Q: The target is a predicted nucleotidyltransferase from Eubacteriales, possibly a single domain of it, and the binder is a 63-residue minibinder.

Target sequence: MKIDESISFLEGTTKTFIAEKIQYLISRIPDLEYIILFGSYARTEQTIKSDIDLMAITSCIPDRLLRGDLCSEFDEENIDLVFYDIETFRNSECLLVSQVKKEGIVLWKKK

Starting binder: SLLRRLYRFLEKLIAKSKKKYTPRIVEINGVPYIIVIDEKGKQVAIFDKTELAFLEDSVEKNQ

Predicted structure:
Amino acid sequence: MKIDESISFLEGTTKTFIAEKIQYLISRIPDLEYIILFGSYARTEQTIKSDIDLMAITSCIPDRLLRGDLCSEFDEENIDLVFYDIETFRNSECLLVSQVKKEGIVLWKKK
Amino acid sequence: SLLRRLYRFLEKLIAKSKKKYTPRIVEINGVPYIIVIDEKGKQVAIFDKTELAFLEDSVEKNQ
């Protein structure tokens, strides 16, 4: 599945931007399994001030240094990045994960 | 923002405890953290966003 097809509903500039960020995450995170869009962008309720909410699901959580670097870089571009491992995500019943499971759009999945 | 959402979660958790702790958002080399400070001003904990999300997950599981 091509990344552009999963986000075809977004405005063209935003779509190109998100696709570039996805490729960057793939290159930086060796254990990446999924990238999921959630929040107002996934609900098509975003405003000009809305952050893009991404969850990176991994087989092994990146260490604090890599998480910090990526989160800081993405925060500067108004992307709110958070990490989960597959096991915790699958088994979670917390509000954040419930939201992602209900409304989330898989932007990229490892083959 | 997710950081502020998790900050509010931590505030509520602290309020339910009998401890006089104060959470603060700090930035170290451009990376945001939430630290927890005791009544004497000593740092007793530090979390990044992912760690705090896992704490919320852990609390929800034990209800």
């Amino acid at each position: 599945m091509k990344i552009d097809e999963s986000i075809s509903f977004l405005e063209g500039t935003t779509k190109t931007f998100i696709a570039e960020k996805i490729q960057y995450l793939i290159s930086r995170i060796p254990d990446l399994e999924y990238i999921i869009l959630f929040g107002s962008y996934a609900r098509t309720e975003q405003t000009i001030k809305s952050d893009i909410d991404l969850m990176a699901i991994t087989s092994c959580i990146p260490d604090r240094l890599l998480r910090g670097d990526l989160c800081s870089e993405f925060d500067e571009e108004n992307i709110d990045l958070v990490f989960y491992d597959i096991e915790t995500f699958r088994n979670s019943e917390c509000l954040l994960v419930s939201q992602v499971k209900k409304e989330g759009i898989v932007l990229w999945k490892k083959k | 923002s997710l950081l502020r959402r998790l900050y509010r979660f931590l505030e509520k958790l602290i309020a339910k405890s009998k401890k006089k702790y104060t959470p603060r958002i700090v930035e170290i080399n451009g990376v945001p953290y939430i630290i927890v400070i005791d009544e004497k001003g000593k740092q007793v904990a530090i979390f990044d966003k992912t760690e705090l999300a896992f704490l919320e997950d852990s609390v929800e599981k034990n209800q």

What is the site like?

A: It spans target helices bearing R64, R67, D75 and L96, a strand running from D80 to D85, and loop residues I61, S92 and C94. All structures and binding outcomes here are computed from modelled interfaces, not measured.

Q: Characterise the effect of the binder mutations R5W and A53N.

A: Predicted binding suffers. Position 5 is in the first helix and 53 in the second. Neither this candidate nor the starting design settles into a reliable pose, so contacts cannot explain the loss.

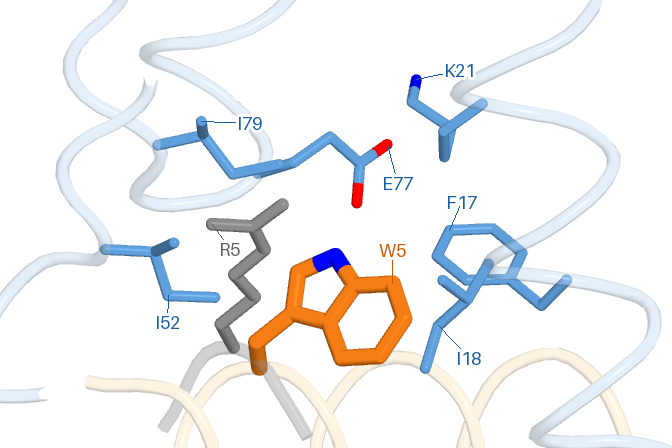
R5W near target F17, I18 and K21, with the old binder laid onto the new pose; old side chains are gray, new ones orange and target residues blue. Here and below, any dashes link polar atoms that lie close in one sampled model; the description keeps to bonds found in a majority of the models.

Q: Does R5D with T50L sacrifice binding strength?

A: Yes, predicted strength falls. The pair reverses a charge in the first helix and removes a hydroxyl from the second, but the binder's placement remains too uncertain to say which matters.

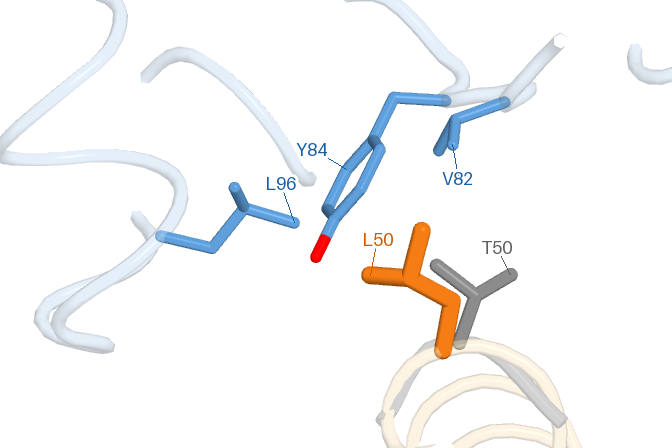
T50L near target V82, Y84 and L96, with the old binder laid onto the new pose.

Q: Claim: the L3R candidate and the starting design bind about equally. True or false?

A: False; the candidate is predicted to bind worse. A hydrophobic side chain in the first helix becomes charged, with no dependable pose to show why that hurts. The starting design remains the best design so far.

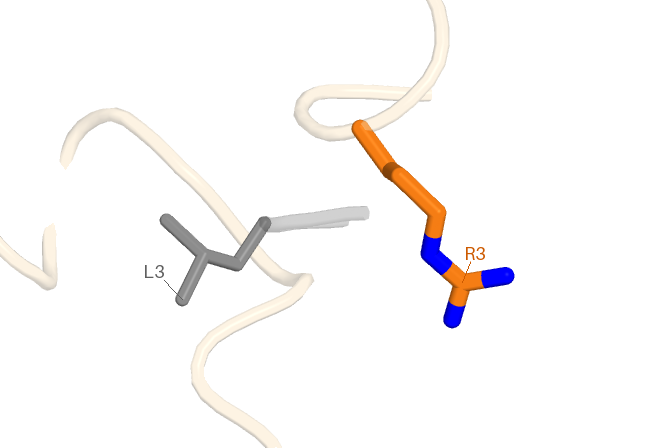
L3R, with the old binder laid onto the new pose and no target residue close enough to draw.

Q: Should I expect Q43M with F54L to leave binding intact, or change it?

A: Expect a change for the better. A defined pose emerges, with L54 in the second helix resting against target Y84, while M43, in a loop, makes no lasting contact. Leucine may fit there more easily than a rigid ring, though this pair alone cannot assign credit. Both mutations are carried forward.

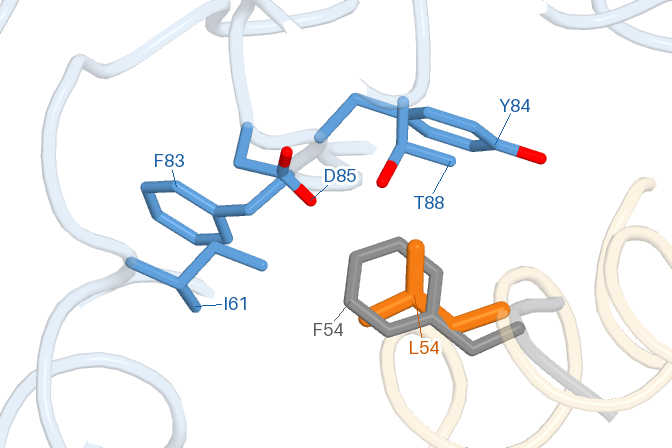
F54L beside target I61, F83, Y84, D85 and T88.

Q: Does T50A make the binder stick better?

A: No, predicted binding is far worse. In the best design so far, T50 lies against target R67 and F83 and hydrogen bonds to the F83 backbone. Alanine has neither threonine's hydroxyl nor its branch, which probably explains why the pose becomes uncertain.

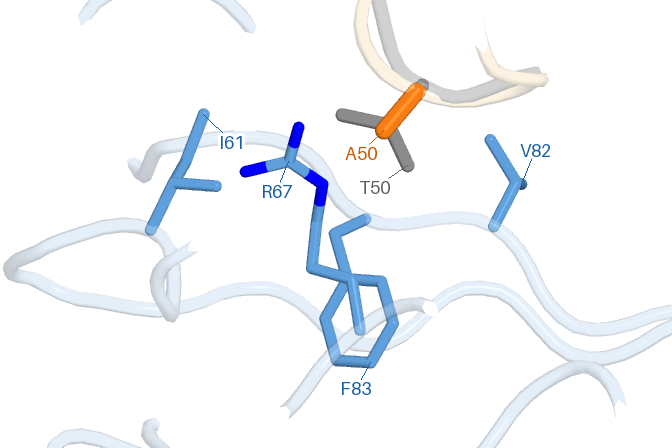
T50A near target I61, R67, V82 and F83, with the candidate laid onto the earlier pose.

Q: How would you characterise K49P together with L54F?

A: Modelled binding suffers greatly, and no clear pose survives. K49, in the second helix, forms salt bridges with target D75 and D80 and a hydrogen bond to the L81 backbone. Proline can do neither and may distort the helix. The leucine touching target Y84 is replaced too, so either mutation could contribute.

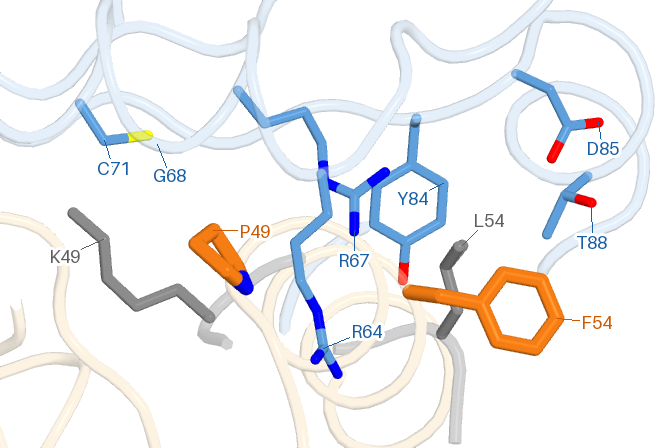
K49P and L54F near target R67, C71 and Y84, with the candidate laid onto the earlier pose.

Q: Does L54F alone sacrifice strength?

A: Yes, the prediction is weaker. Restoring phenylalanine unsettles the pose even with M43 present, which supports leucine as the better fit against target Y84. The drop is smaller than with K49P included, suggesting that proline does harm of its own.

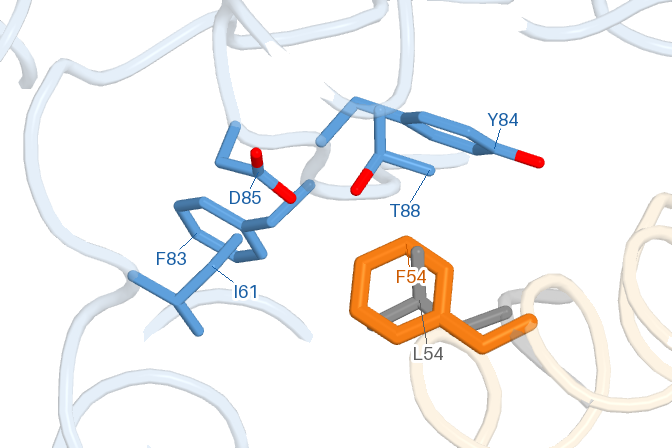
L54F beside target I61, F83, Y84, D85 and T88.

Q: True or false: a candidate with L2F and Y33D binds about as well as the best design so far.

A: False; it is predicted to bind far worse and has no trustworthy placement. L2, in the first helix, nestles against target V82 and L96 while its backbone hydrogen bonds to D80. Y33, on the second strand, leans on target R64. Phenylalanine may crowd the first spot, and aspartate lacks the broad ring used at the second, but the effects cannot be separated.

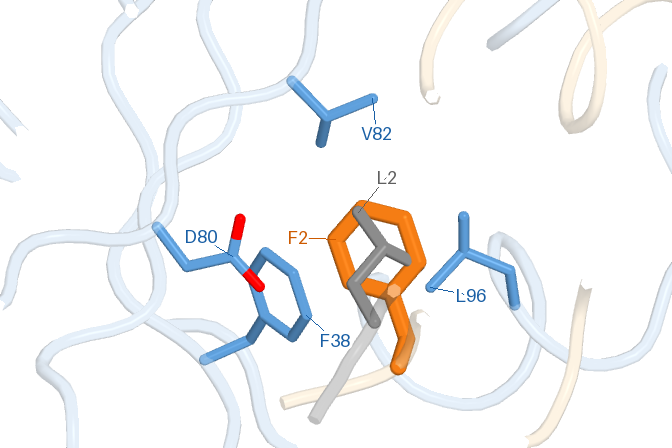
L2F near target F38, D80, V82 and L96.

Q: Should I expect S58E with E60Q to change binding?

A: Yes, for the better in the model. Both sit in the second helix. Position 58 has no persistent target contact before or after, and Q60, like E60, touches target C94 and hydrogen bonds to the L95 backbone. These unchanged contacts do not explain the gain. Both mutations are kept.

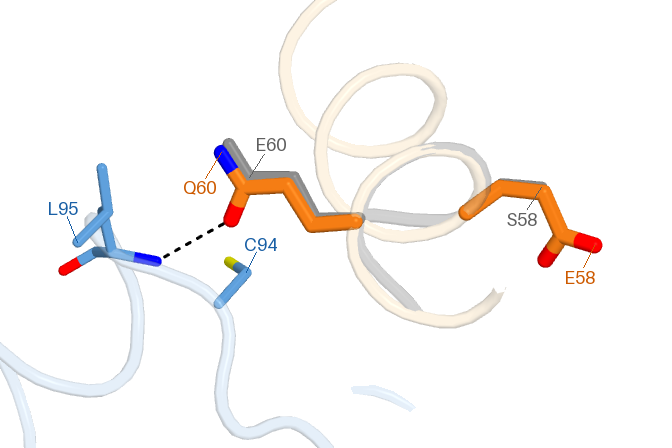
E60Q and S58E, with target C94 and L95.

Q: Do L2M and T50I improve binding?

A: No, they make predicted binding much worse, leaving the pose unresolved. Methionine replaces the leucine lying on target V82 and L96. T50 touches target I61, R67 and F83; isoleucine keeps its branching but adds bulk and lacks a hydroxyl for the F83 backbone. That fits the T50A result, though L2M may share the blame.

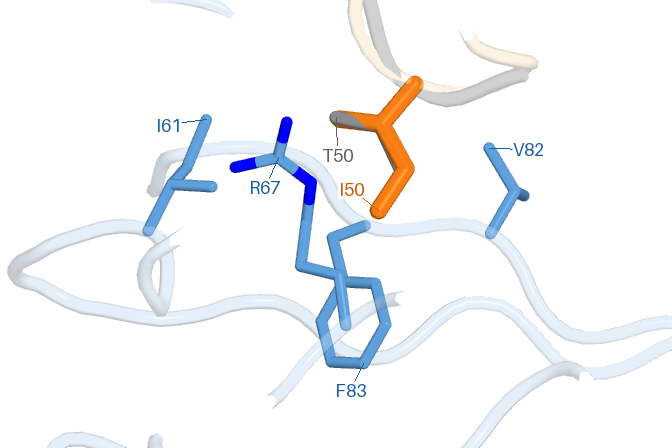
T50I near target I61, R67, V82 and F83, with the candidate laid onto the earlier pose.

Q: Characterise the effect of L54Q.

A: Predicted binding suffers. Leucine's packing against target Y84 gives way to a glancing contact with I61, and binder A53 loses its backbone hydrogen bond to Y84. Taken with L54F, this suggests the position needs a hydrophobic side chain of moderate size.

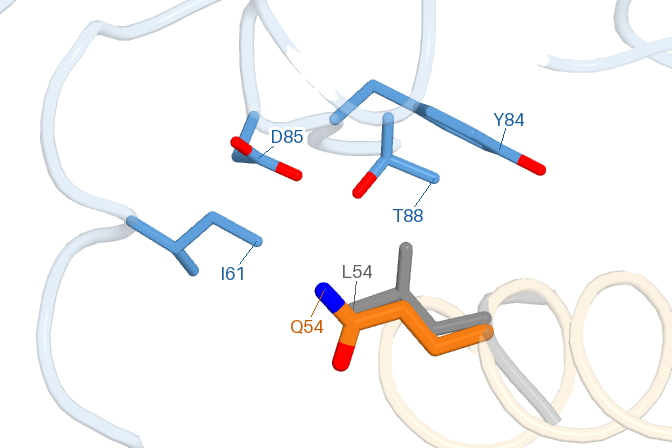
L54Q beside target I61, Y84, D85 and T88.

Q: Does I34V cost any strength?

A: No, predicted strength improves greatly. Neither side chain at this position on the second strand stays in touch with the target, so contacts offer no explanation. The smaller valine might help the binder's own packing, but that is conjecture. V34 joins the best design so far.

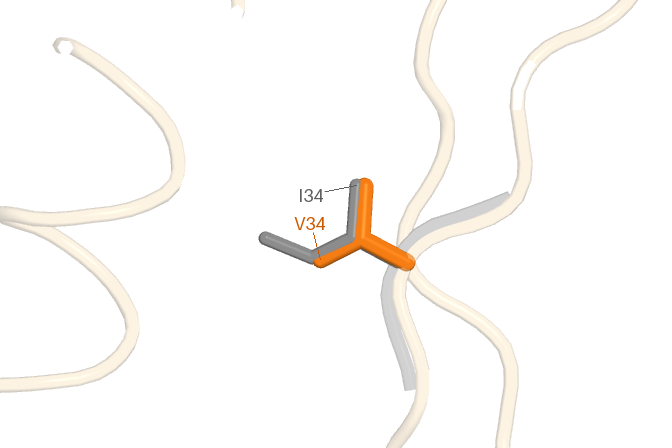
I34V, with no target residue close enough to draw.

Q: Claim: adding K40N and K61N leaves binding about equal. True or false?

A: True, according to the prediction. Loop position 40 stays off the interface. At the end of the second helix, N61 gains hydrogen bonds to target S92 and the E93 backbone, where lysine has no regular partner. Such bonds may merely replace bonds to water. Neither mutation is kept.

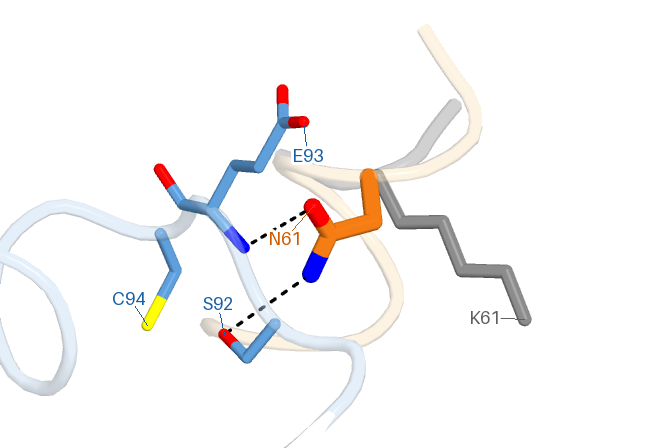
K61N near target S92, E93 and C94.

Q: Would D57K leave binding intact, or change it?

A: It changes predicted binding sharply for the worse. D57, in the second helix, hydrogen bonds to target Y84 and S92 and sits against Y84 and C94. A short carboxylate is well suited to accepting bonds from those hydroxyls. Lysine is longer and cannot accept them, plausibly why the pose loses definition.

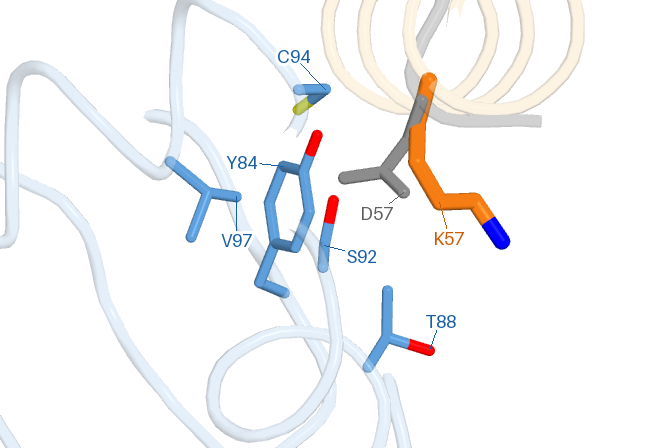
D57K near target Y84, T88, S92, C94 and V97.

Q: Does Y7F with K61N make the binder stick better?

A: No, modelled binding stays roughly where it is. Position 7, in the first helix, has no sustained target contact with or without its hydroxyl. N61 again reaches the backbone of target E93 without evident benefit, and the pair is not carried forward.

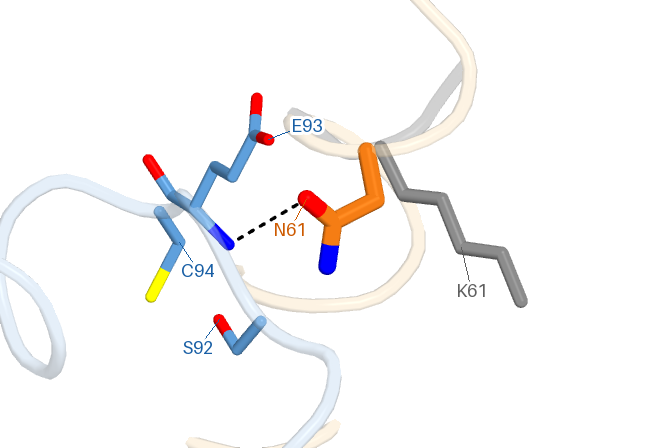
K61N near target S92, E93 and C94.

Q: What is the effect of K20N with E56M?

A: Predicted binding is essentially unaltered. Loop position 20 remains clear of the target. In the second helix, E56 only grazes target L96, whereas the hydrophobic M56 settles against it, and binder T50 gains contact with target I61. The extra packing brings no net gain, so the best design so far stands.

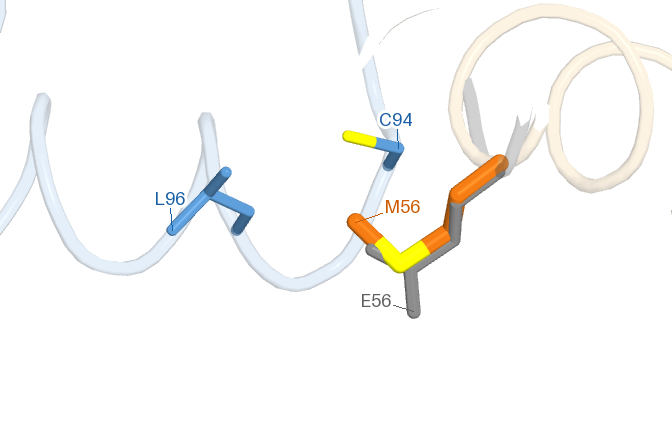
E56M near target C94 and L96.

Q: Do R5Y and T50S sacrifice strength?

A: Yes, a great deal in the prediction. R5 lies along target L96 and hydrogen bonds to Q99; tyrosine loses that bond and only brushes L95 and L96. S50 retains the packing and backbone hydrogen bond with target F83 but loses R67, perhaps for want of threonine's methyl group. New contacts from binder L54 and D57 to target T88 do not compensate. Either mutation could drive the loss.

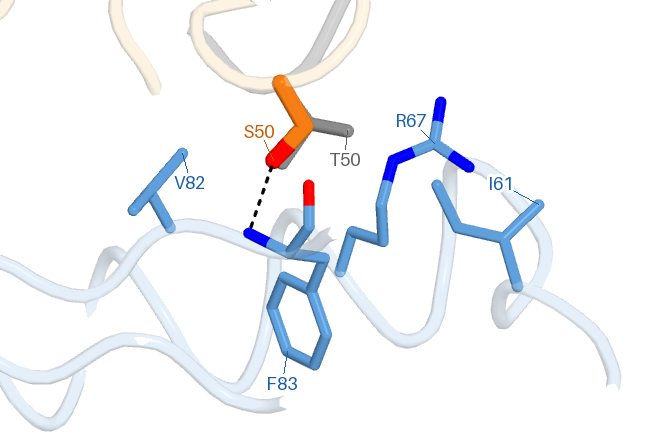
T50S beside target I61, R67, V82 and F83.

Q: True or false: a candidate with K49H and Q60W matches the best design so far.

A: False; its predicted binding is far worse, with no convincing pose. Histidine is shorter than lysine and mostly uncharged, a poor substitute in K49's salt bridge to target D80 and bond to the L81 backbone. Tryptophan may be too bulky where Q60 meets target C94 and the L95 backbone. Neither explanation is tested separately.

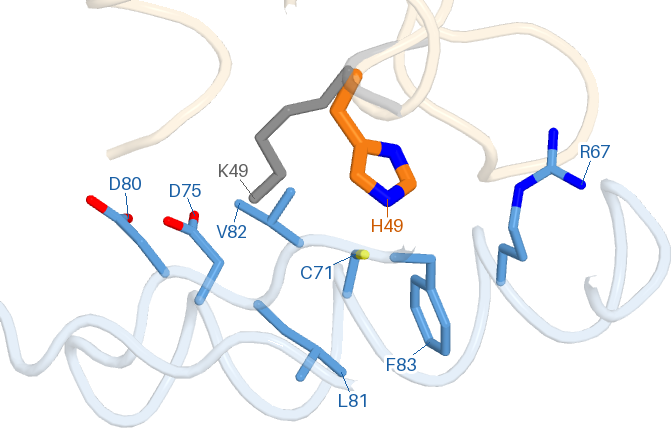
K49H near target D75, D80, L81 and F83.

Q: Which design is best overall?

A: The one carrying I34V, Q43M, F54L, S58E and E60Q. It is predicted to bind far better than the starting design, and its modelled interface is well defined.

Final binder: SLLRRLYRFLEKLIAKSKKKYTPRIVEINGVPYVIVIDEKGKMVAIFDKTELALLEDEVQKNQ

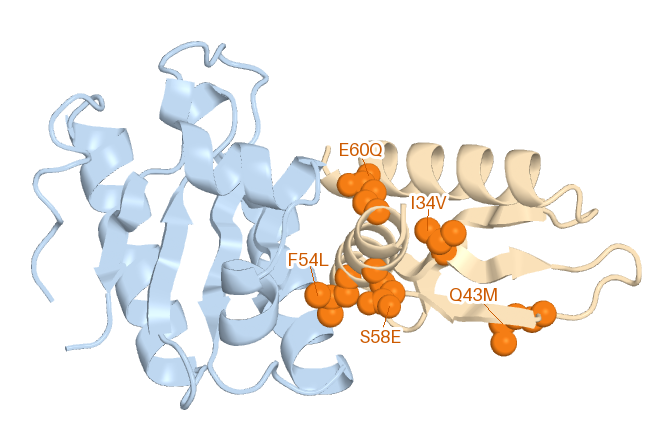
The final complex, with the target pale blue, the binder pale orange and side chains that differ from the start as orange spheres.

Q: What does this target want from a binder?

A: The predictions favor a helix presenting closely matched side chains to the target's strand and nearby loop. The clearest preferences, from single mutations, are threonine at 50 for target R67 and F83, leucine at 54 for Y84, and aspartate at 57 to accept hydrogen bonds from Y84 and S92. Valine at 34 is strongly favored over isoleucine, despite making no steady contact.

Paired mutations suggest keeping lysine at 49 for target D80, leucine at 2 for V82 and L96, arginine at 5 for L96 and Q99, tyrosine at 33 for R64, and a polar glutamine at 60 for the L95 backbone. The model also pairs acidic binder residues with target arginines, D48 with R67 and E51 with R64 and R67, though no mutation tests them.

The predictions argue against stripping the hydroxyl and branch from 50, putting phenylalanine or glutamine at 54, and reversing the charge at 57. They also caution against proline at 49 and bulky rings at 2 or 60, while extra contacts at 56 and 61 bring no evident reward.